# Nanobody substitutions against the MSS4 homolog

The nanobody covered a surface made mostly of loops, with some helix and strand, on the guanine nucleotide exchange factor MSS4 homolog from Endopterygota. Methionines and other hydrophobic residues lay there among acidic, basic and polar side chains.

Target sequence: MTEEADFSEQITDGKNKSNVRCQFCNCLMLKAQEGTYNQEEVDVPLMTQKQDRTADSLNSEPLKDFWLVKDMMTFENIGFSNTVDGRKFLVCADCERGPVGYHDLSTRHCYLALKRVVHKDT

Starting nanobody: QVQLVESGGGLAQAGGSLRLSCAASGRTSSLKIMAWFRQPPGKEREFVAAGLTSDGSTYYADSVKGRFTISRDNAKNTVYLQMNSLKPEDTAVYYCAASRSLGVFRARHYAYWGQGTQVTVSS

Co-folded model of the target and the binder:
């Protein structure tokens, strides 16, 4: 039996109740109500520390809870990695830590992982 | 340091075309993104287009998508903005920008800026 995270307190009418911020530098990434909750299991590379980034950059974990953002210009703060298998991975543009999600090149949609960010208005 | 010099601005008629150039010089080897921003009269500077050095990916503001094309000559460290089907609302000072970081869409993520070139589109 696997435990499932419960994000129901972060969702209002299928959208993010609160602002979404970087868990390391607290910069605003996505304003409240601008993301759509989407559940789909996707392997996303593990976050790495600066001094250890090359050792574990190929390891991934399954994540399934995402804020879907259809227009990438909606983000207040987002950066992109290189393309891997038709996707770019998302990072915080201010501190460059990530991946915090992915950008699907075929649909041009962005997916921000709920587990990789914090939900707070300030 | 990096220096950016824009050229190619001027007056155009609605429906016309212009091509902007931005030459980068100095310590350019670690630049990750080159981009165009514009500042319309009385408005804040806004994103127009960007090109990523790593894989050549391009991004456009919705207002210019399909009309403007960003391209790059890596040998010359020069980025271009081909502006077709110009409209009066494209009137602005156009700025070239460059970044060593990964942020694409906000002016605050760019450390290097040109002095700007005026584009004026008359009806």
């Amino acid at each position: 039996m696997t435990e499932e995270a419960d994000f129901s307190e972060q969702i209002t009418d299928g959208k993010n109740k609160s602002n979404v911020r970087c868990q390391f530098c607290n910069c605003l990434m996505l304003k409240a109500q601008e993301g759509t909750y989407n559940q789909e299991e996707v392997d996303v590379p593990l976050m790495t520390q600066k001094q250890d980034r090359t050792a574990d950059s190929l390891n991934s974990e399954p994540l399934k809870d995402f804020w879907l953002v259809k227009d990438m210009m909606t983000f207040e703060n987002i950066g992109f990695s290189n393309t891997v298998d038709g996707r770019k991975f998302l990072v915080c543009a201010d501190c460059e830590r990530g991946p915090v999600g992915y950008h699907d090149l075929s649909t041009r949609h962005c997916y921000l992982a709920l587990k990789r960010v914090v939900h707070k208005d300030t | 340091q990096v220096q950016l010099v824009e050229s190619g601005g001027g007056l155009a008629q609605a429906g016309g075309s212009l091509r902007l150039s931005c030459a980068a010089s100095g310590r350019t080897s670690s630049l990750k993104i080159m981009a165009w921003f514009r500042q319309p009269p009385g408005k804040e500077r806004e994103f127009v287009a960007a090109g990523l050095t790593s894989d050549g990916s391009t991004y456009y503001a919705d207002s210019v998508k399909g009309r403007f094309t960003i391209s790059r000559d890596n040998a010359k460290n020069t980025v271009y903005l081909q502006m077709n089907s110009l409209k009066p609302e494209d009137t602005a000072v156009y700025y070239c920008a460059a970044s060593r970081s990964l942020g694409v869409f906000r002016a605050r993520h760019y450390a290097y800026w040109g002095q700007g070139t005026q584009v004026t589109v008359s009806s």

All structures were predicted, and every binding outcome was computed from their interfaces rather than measured. Numbering runs sequentially along each chain, not by an antibody scheme. Residues belong to the binder unless marked as the target's.

## 1. Leu102Phe + His109Val

In CDR3, Leu102 rested against target Val91 and Glu96, while His109 touched target Asn77 and Ala93 and hydrogen-bonded to target Asp94. The candidate was a far poorer predicted binder, so the starting design remained the parent sequence. It could not be placed reliably on the target, leaving no contacts to explain the result.

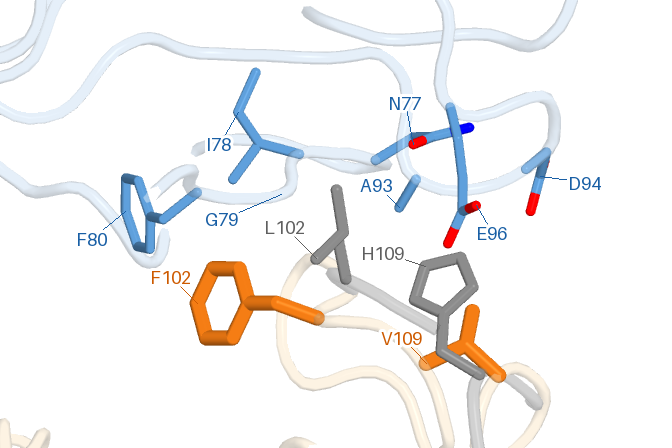
Leu102Phe + His109Val laid onto the parent's pose near target Asn77, Ala93, Asp94 and Glu96, with old side chains gray, new ones orange and target residues blue. Each close-up shows one of several predicted models, with close polar atoms joined by dashes; the description keeps to bonds found in a majority of the models.

## 2. Ser54Ala + Phe105Pro

Ser54 in CDR2 hydrogen-bonded to target Asn82, and Phe105 in CDR3 lay against target Met72, Met73, Ile78 and Phe80. The pair was predicted to weaken binding. Alanine lost the hydrogen bond, and proline reached only target Met73 and Ile78. Either the missing hydroxyl or thinner coverage of this hydrophobic patch could have been responsible.

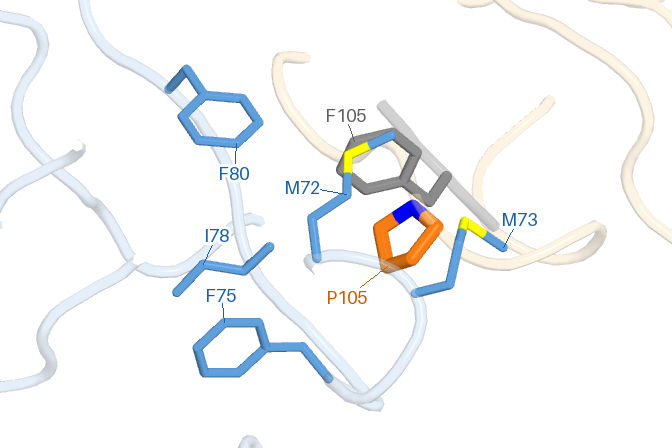
Phe105Pro beside target Met72, Met73, Ile78 and Phe80.

## 3. Tyr59Met + Arg106His

Tyr59 in CDR2 contacted target Met72 and Phe80. Arg106 in CDR3 touched target Glu76 and hydrogen-bonded to the backbone of target Met73 and Phe75. This candidate underperformed in silico. Methionine kept only target Met72, and histidine bonded to the backbone of target Glu76 instead, suggesting a cost from reduced aromatic packing or shorter reach.

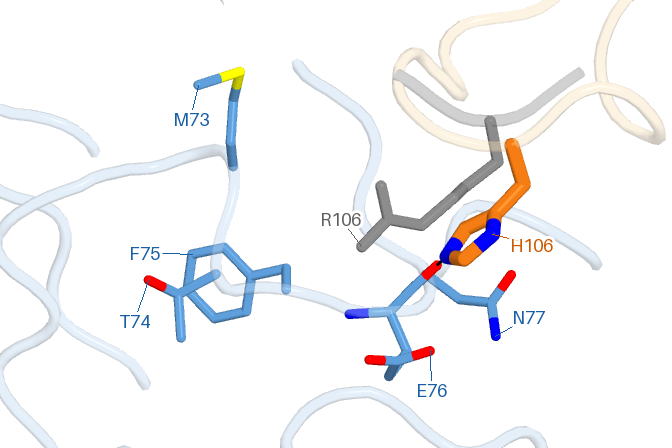
Arg106His with target Met73, Phe75 and Glu76.

## 4. Ser54Arg + Asp55Ser

Ser54 bonded to target Asn82, while its CDR2 neighbor Asp55 made a hydrogen bond to target Thr83 and a salt bridge to target Lys88. The substitutions were predicted to impair binding. Arginine only grazed target Asn82, and Ser55 hydrogen-bonded to target Lys88. A more positive loop probably suited that lysine less well.

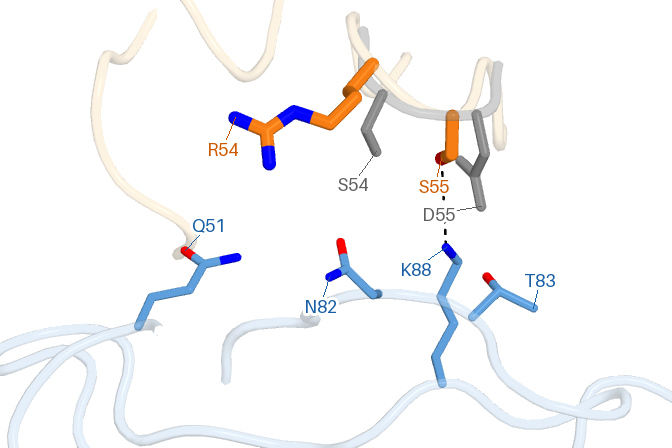
Ser54Arg + Asp55Ser near target Asn82, Thr83 and Lys88.

## 5. Phe105Met + Arg108Thr

Phe105 covered the hydrophobic patch, and the binder's Arg108, also in CDR3, bonded to the backbone of target Glu76 and paired with target Asp94. The changes were predicted to weaken binding greatly. No dependable bound arrangement emerged, so the structural cause stayed unknown.

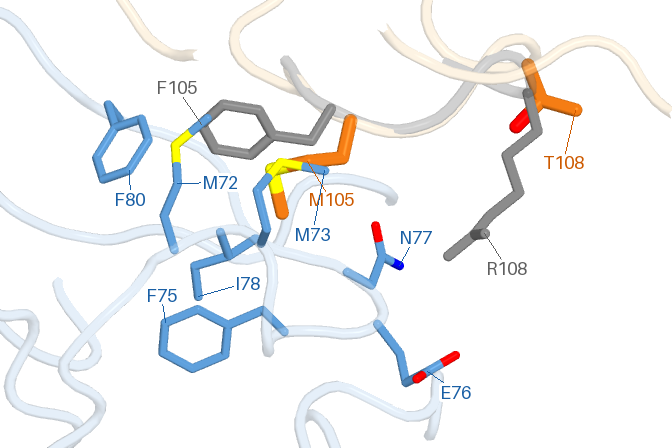
Phe105Met + Arg108Thr with target Met72, Met73, Glu76 and Phe80.

## 6. Leu52Phe + Gly103Leu

Leu52 in CDR2 scarcely reached target Lys88, and Gly103 in CDR3 only brushed target Ile78, Gly79 and Ala93. The candidate was a far better predicted binder and became the parent sequence.

Phe52 packed against target Phe80, Ser81, Asn82 and Lys88, and Leu103 formed a backbone-to-backbone hydrogen bond with target Phe80. Thr58 gained a backbone hydrogen bond to target Arg108, and Tyr59 bonded to target His103, although some CDR3 contacts disappeared. The ring may have filled unused space, and replacing flexible glycine may have steadied the loop. Neither substitution was tested alone.

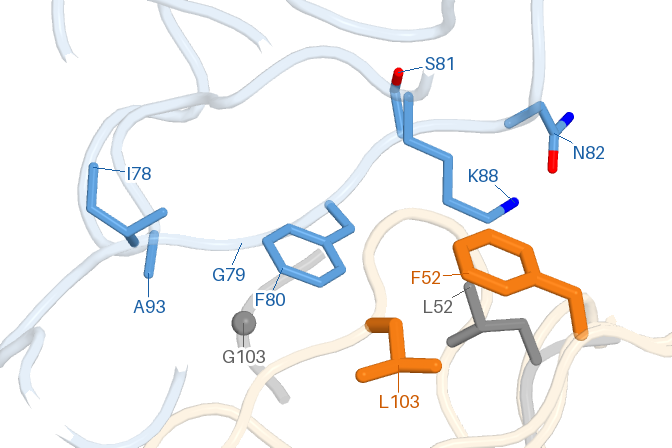
Leu52Phe + Gly103Leu beside target Phe80, Ser81, Asn82 and Lys88.

## 7. Phe105Pro + His109Asn

In the new parent, Phe105 touched target Met72, Met73 and Phe80, while His109 engaged target Asn77, Ala93 and Asp94. The pair underperformed in silico. Proline contacted target Met73 and Ile78, and asparagine retained only the bond to target Asp94. Reduced packing at either position was a plausible cause.

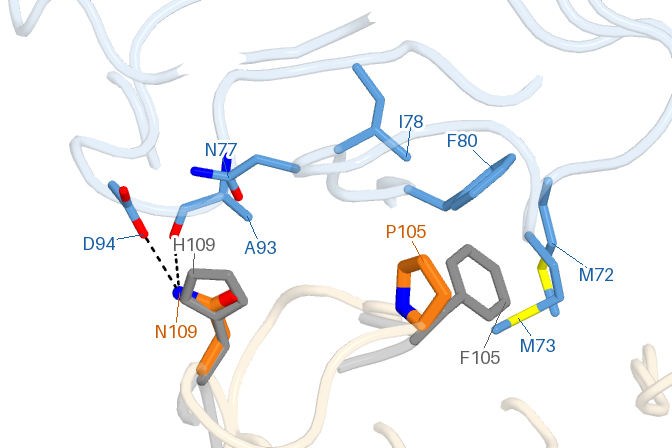
Phe105Pro + His109Asn with target Met72, Met73, Asn77, Phe80 and Asp94.

## 8. Tyr59Ser + Phe105Met

Tyr59 now spanned target Met72, Phe80, Lys88, His103 and Arg108, sharing the hydrophobic patch with Phe105. Replacing both was predicted to impair binding severely. Serine kept only target Met72, whereas methionine retained all of Phe105's packing partners. That pointed toward the loss of tyrosine, without clearing the more flexible methionine.

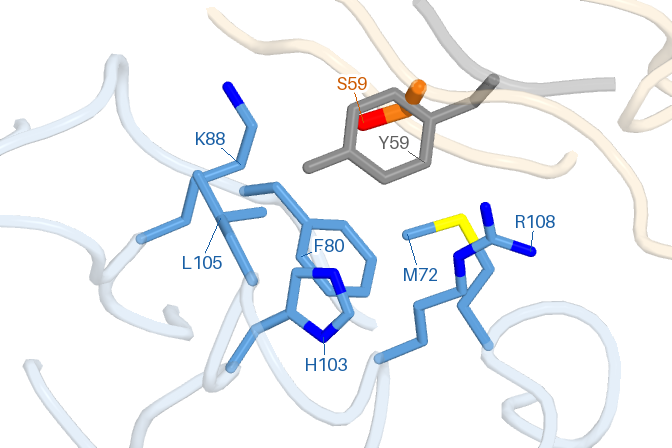
Tyr59Ser near target Met72, Phe80, Lys88, His103 and Arg108.

## 9. Leu102Lys + His109Asn

Leu102 lay against target Val91 and Glu96, and His109 bonded to target Asn77 and Asp94. This was a much poorer predicted binder than the parent. Lysine kept the packing and added a salt bridge to target Glu96. Asparagine lost target Asn77, however, and the binder's Arg106 and Arg108 lost bonds to the target backbone, perhaps outweighing the new charge pair.

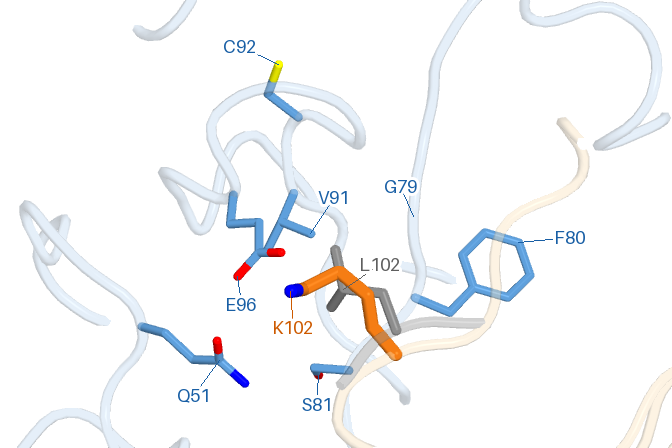
Leu102Lys beside target Val91 and Glu96.

## 10. Asp55Gly + Ser101His

Asp55 held target Thr83 and Lys88, while Ser101 in CDR3 hydrogen-bonded to target Glu96. The substitutions were predicted to weaken binding. Glycine made no lasting contact, and histidine hardly met target Glu96. Ser54 and Ser57 also lost their hydrogen bonds, suggesting that Asp55 helped position CDR2.

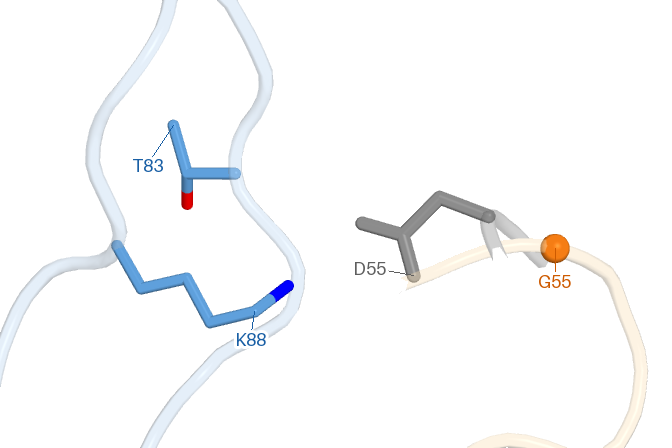
Asp55Gly with target Thr83 and Lys88.

## 11. Tyr59Leu + Leu103Lys

Tyr59 combined broad packing with a hydrogen bond to target His103, and Leu103 paired backbones with target Phe80. The candidate underperformed heavily in silico. Leu59 reached only target Met72 and Phe80. Lys103 traded the backbone bond for packing against target Asn77 and Ala93 and a salt bridge to target Asp94, which apparently could not offset the losses.

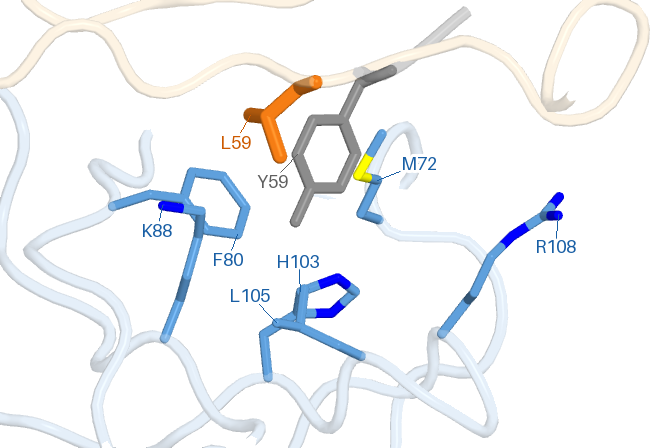
Tyr59Leu near target Met72, Phe80, His103 and Arg108.

## 12. Asp55Leu + Phe105Met

Asp55 supplied the salt bridge to target Lys88, and Phe105 sat on target Met72, Met73 and Phe80. The pair was predicted to impair binding substantially. Leucine found no stable partner, neighboring CDR2 hydrogen bonds vanished, and methionine missed target Phe80. Disturbing both loops may have compounded the cost.

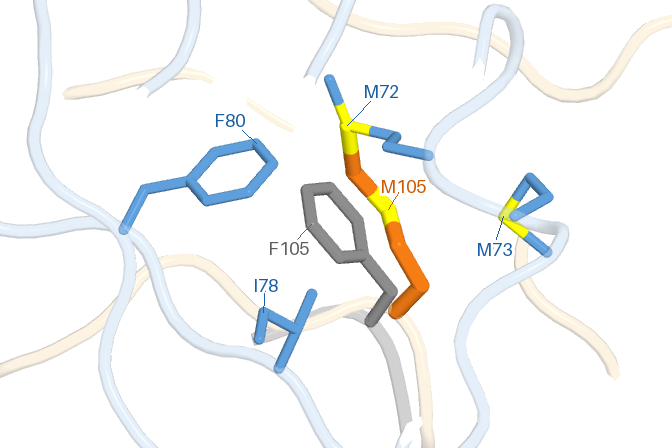
Phe105Met beside target Met72, Met73, Ile78 and Phe80.

## 13. Asp55Tyr + Leu102Arg

Asp55 engaged target Thr83 and Lys88, while Leu102 contacted target Val91 and Glu96. The result was a poorer predicted binder. Arginine preserved that packing, paired with target Glu96 and bonded to the backbone of target Ala93. Tyrosine only skimmed the aspartate's former partners, so losses in CDR2 may have outweighed those gains.

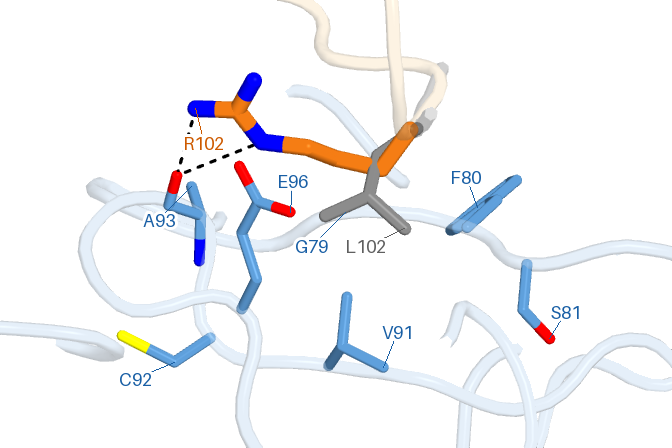
Leu102Arg with target Val91, Ala93 and Glu96.

## 14. Ser101Thr + Phe105Leu

Ser101 bonded to target Glu96, and Phe105 occupied the hydrophobic patch. These substitutions underperformed in silico. Threonine lost the hydrogen bond despite having a hydroxyl, and leucine kept both target methionines but not target Phe80. Side-chain shape seemed to matter beyond chemical class.

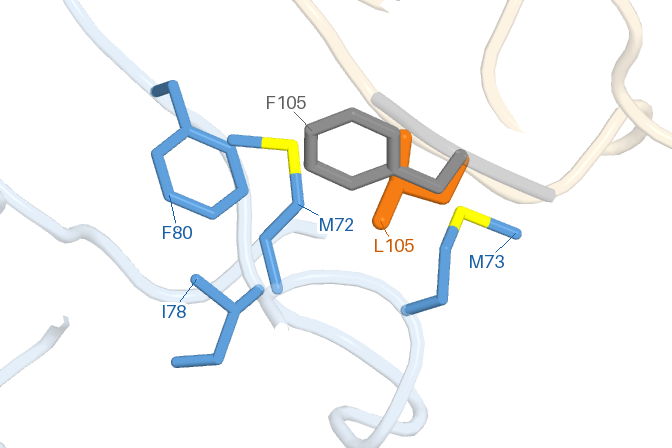
Phe105Leu near target Met72, Met73, Ile78 and Phe80.

## 15. Leu102Glu + His109Asn

Leu102 touched target Val91 and Glu96, and His109 bridged target Asn77 and Asp94. The changes were predicted to weaken binding sharply. The nanobody shifted, with Glu102 moving onto target Phe80 and Asn109 left faintly touching target Ala93. Repulsion between the new glutamate and target Glu96 may have contributed.

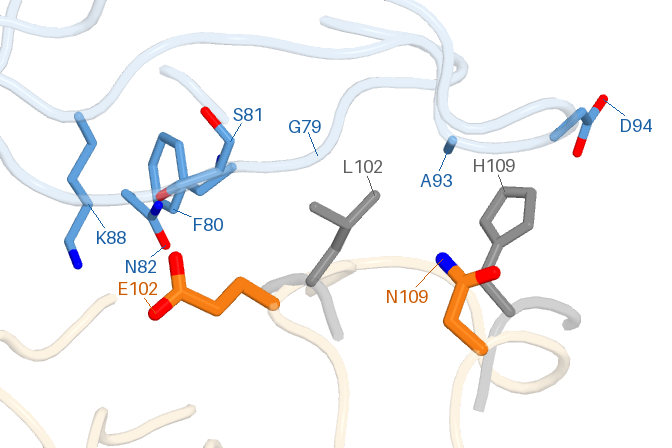
Leu102Glu + His109Asn with target Phe80, Ala93 and Asp94.

## 16. Ile33Val + Ser57Ile

Ile33 in CDR1 had no persistent target contact, and Ser57 in CDR2 hydrogen-bonded to target Lys88. The pair was predicted to strengthen binding greatly and was carried forward. Ile57 packed against target Lys88 and Leu105, and the binder's Phe105 regained target Ile78, although hydrogen bonds to target Asn77 were lost. Isoleucine probably suited the target leucine and the lysine's hydrocarbon stem. Val33 still made no steady contact, but an indirect effect remained possible.

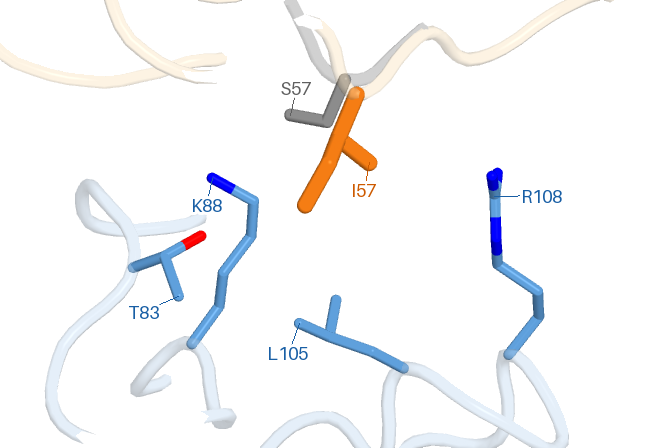
Ser57Ile beside target Thr83, Lys88, Leu105 and Arg108.

## The resulting design

Candidate 16 was the best overall. It carried Ile33Val + Leu52Phe + Ser57Ile + Gly103Leu, had a confidently modelled interface and far outperformed the starting nanobody in silico.

Final sequence: QVQLVESGGGLAQAGGSLRLSCAASGRTSSLKVMAWFRQPPGKEREFVAAGFTSDGITYYADSVKGRFTISRDNAKNTVYLQMNSLKPEDTAVYYCAASRSLLVFRARHYAYWGQGTQVTVSS

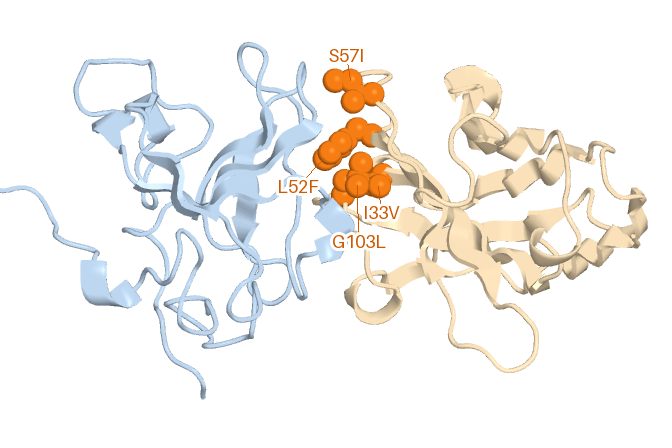
The final complex, with the target pale blue, the binder pale orange and side chains that differ from the start as orange spheres.

## What this target wants from a binder

Substitutions always came in pairs, so preferences at single positions are inferences. In CDR2, the predictions favored aromatic Phe52 and Tyr59 around target Phe80, hydrophobic Ile57 against target Lys88 and Leu105, and acidic Asp55 paired with that lysine. Small, polar Ser54 suited target Asn82.

In CDR3, they favored aromatic Phe105 on the patch around target Met72 and Met73, aliphatic Leu102 against target Val91, and Leu103 with its backbone bonded to target Phe80. Hydrogen-bond donors completed the interface: Ser101 and His109 for target Glu96 and Asp94, and the binder's Arg106 and Arg108 for the target backbone.

The predictions disfavored candidates that removed the rings of Tyr59, Phe105 or His109, neutralized Asp55, or put a charge at binder position 102 or 103, even when a new salt bridge formed. They favored adding hydrophobic bulk at lightly engaged positions while keeping those anchors.